Designing a nanobody against a NIPSNAP domain protein

The target was a NIPSNAP domain-containing protein, possibly just one domain of it. The binding site spanned helices, a loop and a strand, mixing charged and hydrophobic side chains.

Target sequence: MIYRRKTYIVESTFVEEFNQLFNEILLPSQLKYGARLIGRWLIDKDENNTEVFAMWEYDSYEDYERIESQIKSDKEHVMKVQKRFDQIGRERLKQVLKEDIKQEFVKSTVTREKTILN

Starting nanobody: EVQLVESGGGLVQPGGSLRLSCAASGFTFEYFEMSWVRQAPGKGLEWVATIGPLGFVTDYVDSVQGRFTISRDNAKKSLYLQMNSLRAEDTAVYYCARPSPFGYRSPEGIDKRGQGTLVTVSS

Backbone model:
């Protein structure tokens, strides 16, 4: 089991639209190819910026690489994402979705069986 | 302060070989897939190759399949492109690139790239 944390900094006025993009387009594609979402959260950084992060579970690093390759090769999915980017506006996206995107692979300190209550 | 610095470009005859290198800093290199993209004179950007964070999966544009090999050394935070059997149409500025999280093996899906290294394939 390996775990991946994906972190974005977005303008707070974009958060609702970003959540819609995730829930309607990004998440279904991830699930289709076998990624498992532990959860997705947000935290206010300041008046204008919100941090959004998700935790993903995979069987292995090779499984993660295979899943990502399959998602990015899925032409129907790619078209949906591009259409949504056009609807949001490509110039607006550059302003509201900050360039410092973090991706981290983290280790669990507990087993899944011991996470029922937390 | 993500930085990507390409090197290894130059002038080479058709059928020749070059090895491009990219030094990465300012992020945890081994957590990210990496790509090479190129821009021929007067053309738009073209995706060339991608390698997964630990190198389990590689993929190439059809025109370079079998001639180019992407590789990485995570201990050295470095990305490489071995280019063999070079052709005139491979002439371009080559960029080391970190794809965006929405990257789709296309130039539009680039988060960060370097300043590029020029490869000229000419008789």
């Amino acid at each position: 089991m390996i775990y991946r944390r994906k972190t974005y900094i977005v303008e707070s006025t974009f958060v609702e639209e970003f959540n819609q993009l995730f829930n309607e387009i990004l998440l279904p594609s991830q699930l289709k190819y076998g990624a498992r979402l532990i959860g997705r959260w947000l935290i206010d950084k300041d008046e204008n910026n919100t941090e959004v992060f998700a935790m993903w579970e995979y069987d292995s690093y090779e499984d993660y690489e295979r899943i990502e390759s399959q998602i990015k090769s899925d032409k129907e999915h790619v078209m949906k994402v591009q259409k949504r980017f056009d609807q949001i506006g490509r110039e607006r996206l550059k302003q509201v979705l900050k360039e410092d995107i973090k991706q981290e692979f983290v280790k669990s300190t507990v087993t899944r069986e011991k996470t029922i209550l937390n | 302060e993500v930085q990507l610095v390409e090197s290894g470009g130059g002038l080479v005859q058709p059928g020749g070989s070059l090895r491009l290198s990219c030094a990465a800093s300012g992020f945890t290199f081994e957590y990210f897939e990496m790509s090479w993209v190129r821009q021929a004179p007067g053309k738009g950007l073209e995706w060339v190759a991608t390698i997964g964070p630990l190198g389990f999966v590689t993929d190439y544009v059809d025109s370079v399949q079998g001639r180019f090999t992407i590789s990485r050394d995570n201990a050295k935070k470095s990305l490489y492109l071995q280019m063999n059997s070079l052709r005139a149409e491979d002439t371009a500025v080559y960029y080391c690139a970190r794809p965006s999280p929405f990257g789709y093996r296309s130039p539009e899906g680039i988060d960060k790239r370097g300043q590029g290294t020029l490869v000229t394939v000419s008789s």

All structures and binding effects here were computed; none were measured.

At the start, the binder's CDR2 loop (including P53 to V57) lay against a target helix, making backbone hydrogen bonds to its E65. In CDR1, Y31 met target Q103, and E33 formed a salt bridge with target K72. In CDR3, F102 sat among hydrophobic target residues. A script chose the mutations, applying each step to the working design, the best so far. Mutated positions always belong to the binder.

1. There was reason to expect that F56→R/V57→D made binding much weaker. F56 had rested against target Y61, E62 and E65, and V57 against target E65 and R66. The new charges looked complementary to those neighbors, yet no reliable binding pose emerged. Charge pairing perhaps could not replace the nonpolar packing.

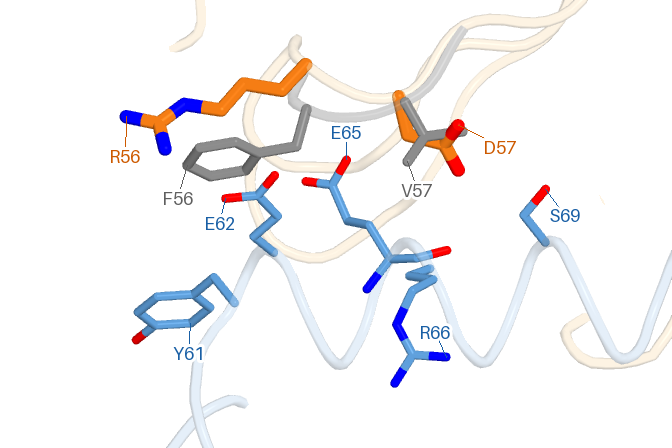
F56→R/V57→D overlaid on the earlier pose near target Y61, E62, E65 and R66, with old side chains gray, new ones orange and target residues blue. Only one of the repeated predictions is pictured each time, with dashes for its possible hydrogen bonds; only those that persist from model to model count as bonds in the text.

2. The L54→K/V57→Y/P101→Y variant gained predicted affinity and became the working design. K54 still leaned on target Y61, Y57 still lay against target E65 and R66, and both kept their backbone bonds to E65. Y101 had no stable partner, whereas P101 had touched target Y8 and I101. Binder Y31 and F102 also lost some packing, so the contacts did not explain the gain.

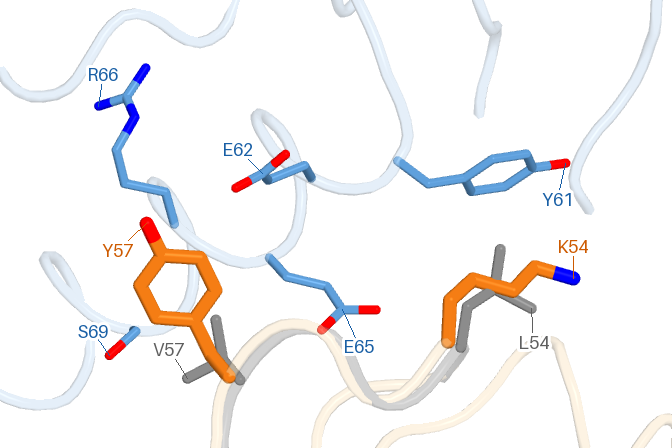
L54→K/V57→Y beside target Y61, E65 and R66.

3. The prediction for F32→W/F56→N was strongly unfavorable. The binder adopted a different pose: position 32 in CDR1 moved from target Q103 to K72, and N56 only grazed target D86. Small, polar asparagine may have been unable to hold the helix as phenylalanine had, though the bulkier W32 could also have contributed.

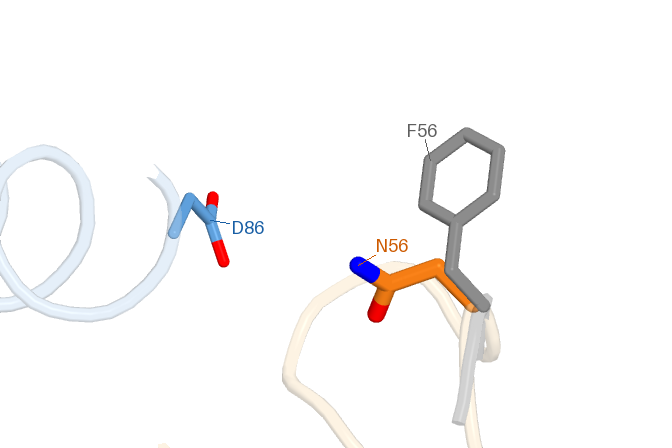
F56→N near target D86, with the old binder overlaid on the new pose.

4. Once P53→D/F56→R was introduced, the modelled interaction weakened sharply, and the binder could not be placed with confidence. P53 had nestled against target Y64 and E65, so aspartate probably put one negative charge beside another, just as CDR2 lost its F56 ring.

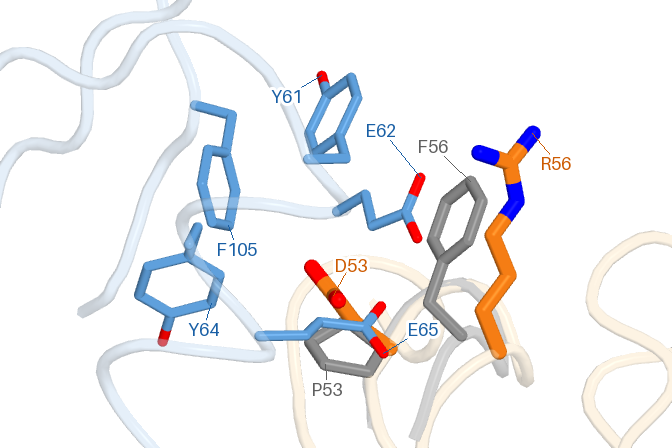
P53→D/F56→R overlaid on the earlier pose near target Y61, Y64 and E65.

5. E33→M/Y104→W was expected to make binding much weaker. No dependable pose remained. Neutral methionine could not keep E33's salt bridge with target K72, and tryptophan replaced a tyrosine that had touched target K72 and S73 and hydrogen-bonded to the K72 backbone. Both mutations thus altered the hold on the same lysine.

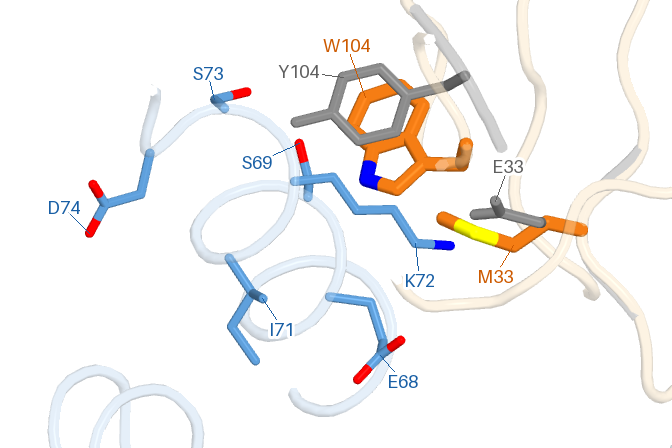
E33→M/Y104→W overlaid on the earlier pose near target K72 and S73.

6. The R98→K/Y104→T variant roughly kept its predicted affinity and was not carried forward. The shorter T104 lost hold of target K72 and S73, while K98 brushed target D100 as well as I101. The pose shifted, bringing binder Y101 against target L97 and I101, and binder F102 against target L93. This new hydrophobic packing may have offset the loss.

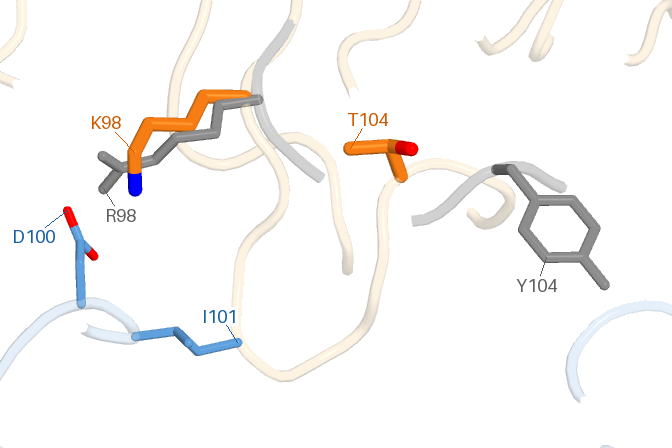
R98→K/Y104→T with target D100 and I101, the old binder overlaid on the new pose.

7. F56→K/Y57→D was computed to be strongly unfavorable, leaving no convincing pose. Two aromatic rings that had covered the target helix around Y61, E65 and R66 gave way to charged groups. As in step 1, this suggested that the helix needed packing more than matching charges.

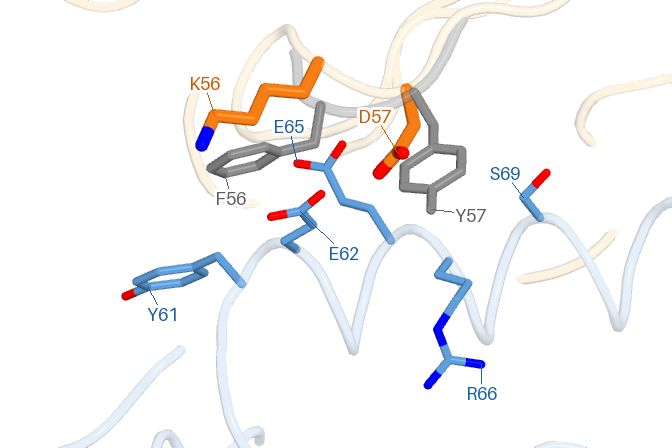
F56→K/Y57→D overlaid on the earlier pose near target Y61, E65 and R66.

8. With F56→K/S100→G in place, the predicted interaction weakened greatly, and the binder's position became uncertain. S100 had only skimmed target I101, so removing the F56 ring from target Y61, E62 and E65 seemed the likelier cause. Glycine could also have loosened CDR3.

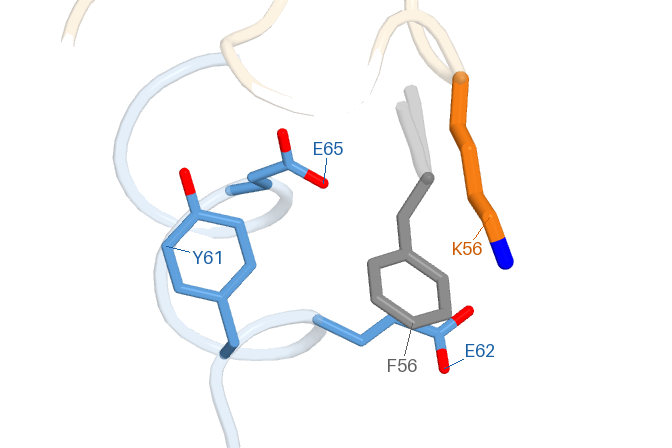
F56→K beside target Y61, E62 and E65.

9. There was reason to expect much weaker binding from Y57→I/R98→D. In a different pose, position 57 left target E65 and R66 for faint contact with target R90 and K94, and position 98 lost its light touch on target I101. Reversing that charge near the target's acidic E99 and D100 may have caused repulsion.

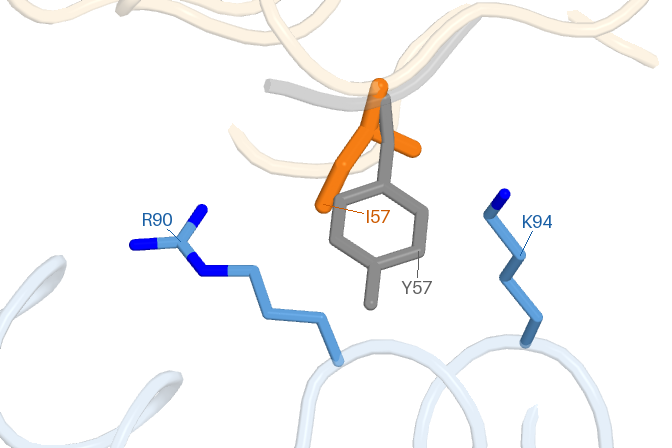
Y57→I near target R90 and K94, with the old binder overlaid on the new pose.

10. The P53→D/S100→P variant lost much of its predicted affinity and had no trustworthy pose. Aspartate again replaced the proline next to target Y64 and E65, this time with F56 intact. That strengthened the case against an acid at 53, although proline at 100, near target I101, might have distorted CDR3.

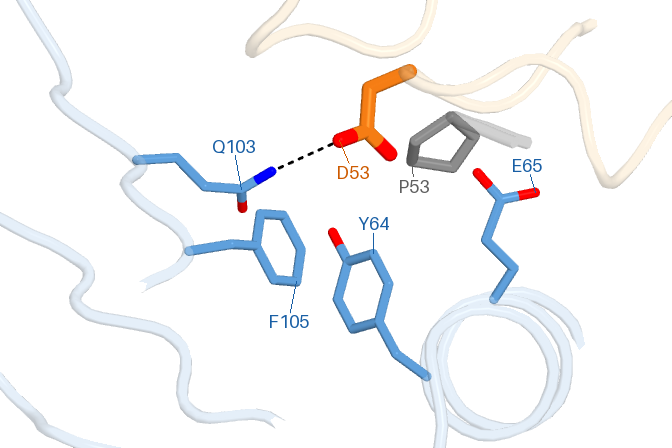
P53→D beside target Y64, E65, Q103 and F105.

11. K54→Y/Y101→V came out as unfavorable in the prediction. Y54 preserved the contacts with target Y61 and E65, V101 reached target I101 where tyrosine had lacked a steady partner, and binder Y31 regained packing against target Q103. The contacts offered no clear reason for the decline.

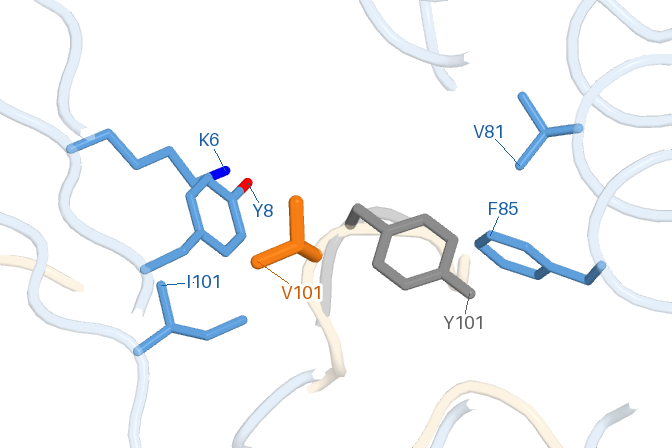
Y101→V among target K6, Y8, F85 and I101.

12. Once Y57→R/R98→N was introduced, the computed interaction weakened severely, with no well-defined pose. Arginine at 57 would have placed a positive charge near target R66, where tyrosine had packed. Asparagine at 98 removed one from beside target I101 and its acidic neighbors. Either could have been responsible.

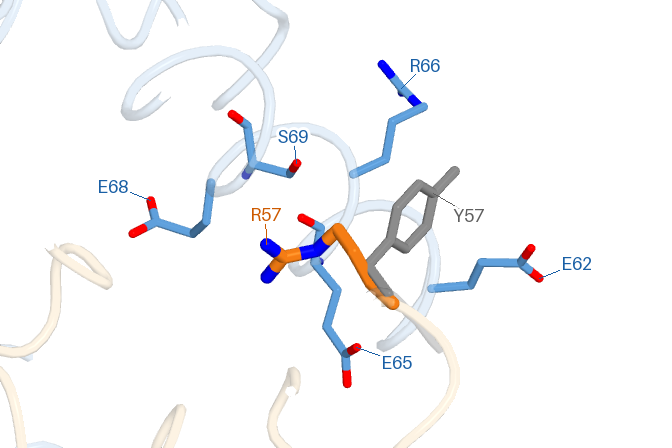
Y57→R overlaid on the earlier pose near target E65, R66 and S69.

13. Y57→D/Y104→K was expected to weaken binding greatly, and no reliable complex emerged. Each mutation swapped a tyrosine for a charge like that of its former partner: D57 by target E65, and K104 by target K72. Repulsion and lost packing were both plausible causes.

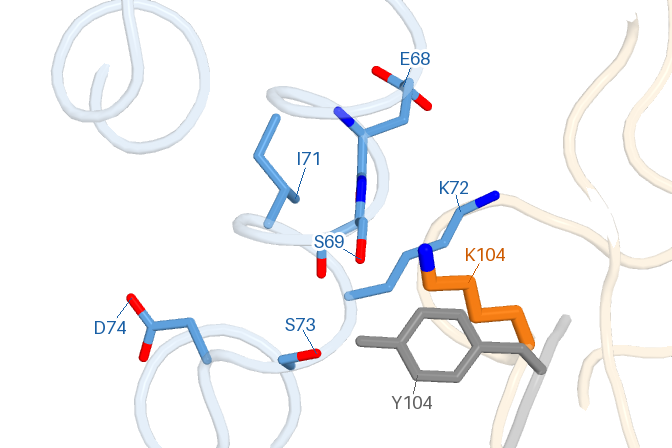
Y104→K overlaid on the earlier pose near target K72 and S73.

14. The Y31→W/D111→Y variant gained modelled affinity and became the working design, retaining the mutations from step 2. W31 kept the backbone bond to target Q103 and the packing against target E104 and F105, but lost tyrosine's hydrogen bond to the F105 backbone. In CDR3, D111 had sat close to target E99. Y111 made no lasting contact, so any benefit there probably came from relieving repulsion. Binder Y101 also settled against target I101.

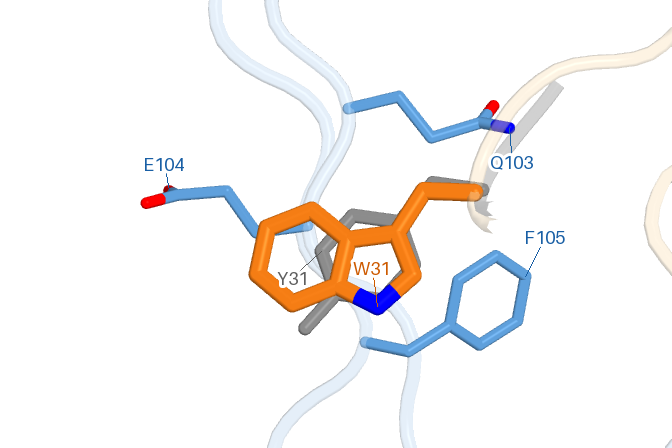
Y31→W beside target Q103, E104 and F105.

15. The prediction for F56→N/Y101→W/I110→M was strongly unfavorable. The pose shifted, N56 let go of the helix, and M110 lost isoleucine's slight contact with target K94. Position 101 moved from target K6 and I101 to Y8, F18 and L97, and binder Y104 picked up target Q82 and F85. These CDR3 contacts apparently could not make up for packing lost at binder positions 31, 32, 53 and 56.

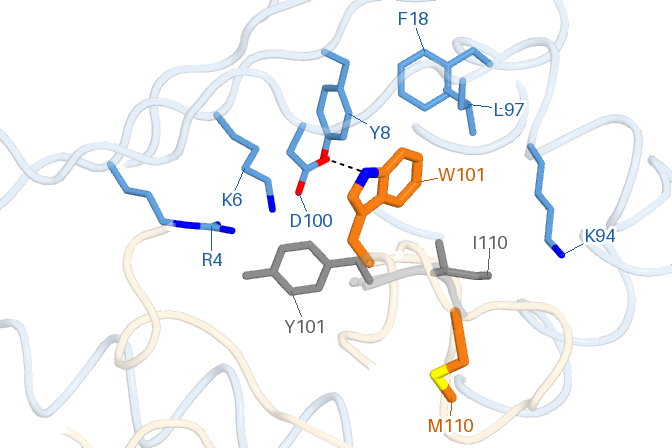
Y101→W/I110→M with target Y8, F18, K94 and L97.

16. With F56→W/Y104→W introduced, the modelled interaction weakened. W56 retained phenylalanine's partners. W104 stayed against target K72 and V81, but traded V78 for I71 and a hydrogen bond to target H77 for packing. The lost bond or the added bulk may have been the cost. The decline was milder than in step 5, which shared Y104→W, hinting that E33 had mattered there.

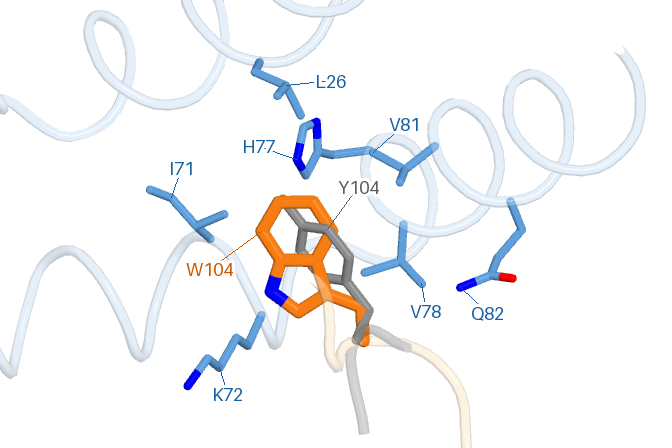
Y104→W among target I71, K72, H77 and V81.

17. There was reason to expect that W31→R/G55→L made binding much weaker. No credible pose was found. Arginine removed the ring lying against target E104 and F105, while leucine added bulk where glycine's backbone had bonded to target E65. Glycine permits turns that other residues strain to make, so CDR2 may have lost its shape.

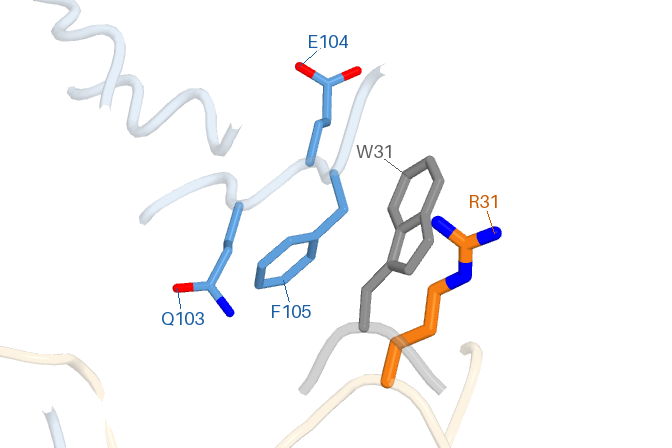
W31→R beside target Q103, E104 and F105.

18. The W31→V/K54→R variant gained predicted affinity and was carried forward. The smaller V31 kept the backbone bond to target Q103 and fitted against Q103 and F105, while R54 preserved lysine's contacts with target Y61 and E65. Binder R98 gained a hydrogen bond to the backbone of target I101, and binder Y101 one to that of target L93, along with packing. CDR2 gave up contacts with target Y64 and R66, and G55's bond to E65. Better seating of CDR3 may have outweighed those losses, but neither mutation could be credited alone.

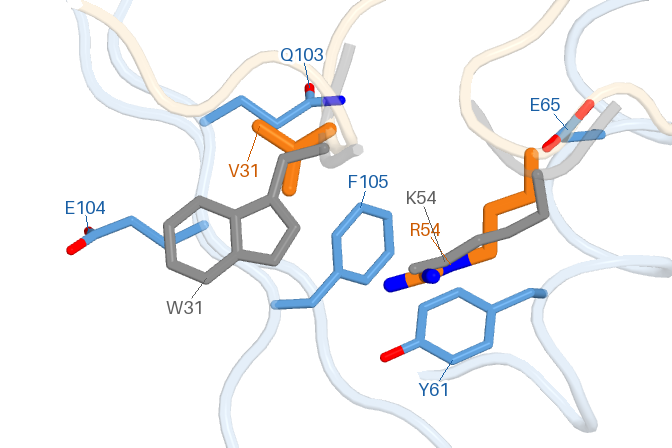
W31→V/K54→R with target Y61, E65, Q103 and F105.

The best design overall came from step 18 and was predicted to bind far better than the start. It carried Y31→V/L54→R/V57→Y/P101→Y/D111→Y.

Final sequence: EVQLVESGGGLVQPGGSLRLSCAASGFTFEVFEMSWVRQAPGKGLEWVATIGPRGFYTDYVDSVQGRFTISRDNAKKSLYLQMNSLRAEDTAVYYCARPSYFGYRSPEGIYKRGQGTLVTVSS

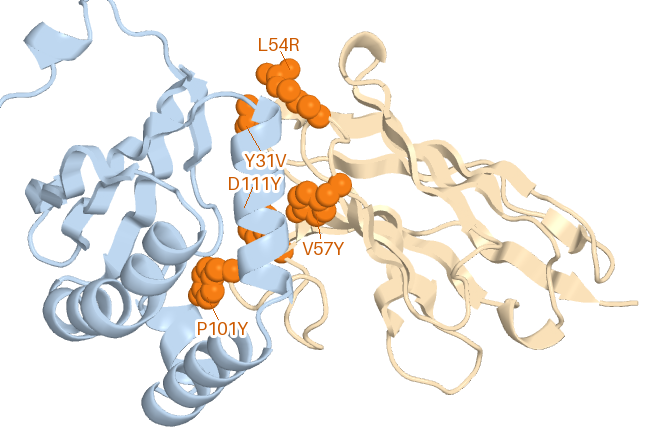
The final complex, with the target pale blue, the binder pale orange and side chains that differ from the start as orange spheres.

Because mutations always came in groups, preferences at single positions remained inferences. The predictions most consistently favored a CDR2 seated on the target's Y61 to E65 stretch, with backbone bonds to E65. That meant proline at 53, glycine at 55, phenylalanine at 56 and tyrosine at 57, with room for a long basic side chain at 54. In CDR1, they favored an uncharged residue at 31, where valine sufficed against target Q103 and F105, along with F32 on target Q103 and an acidic E33 facing target K72.

In CDR3, the favored design paired R98 with target D100 and E108 with target R90. It set aromatic Y101 and F102 against the target's hydrophobic F85, L93, L97 and I101, and neutral Y111 beside target E99. Position 104 could accommodate threonine as well as tyrosine. The predictions argued against charged or small polar residues at 56, charges at 57, bulk at 55, and acids near target E65, E99 or D100.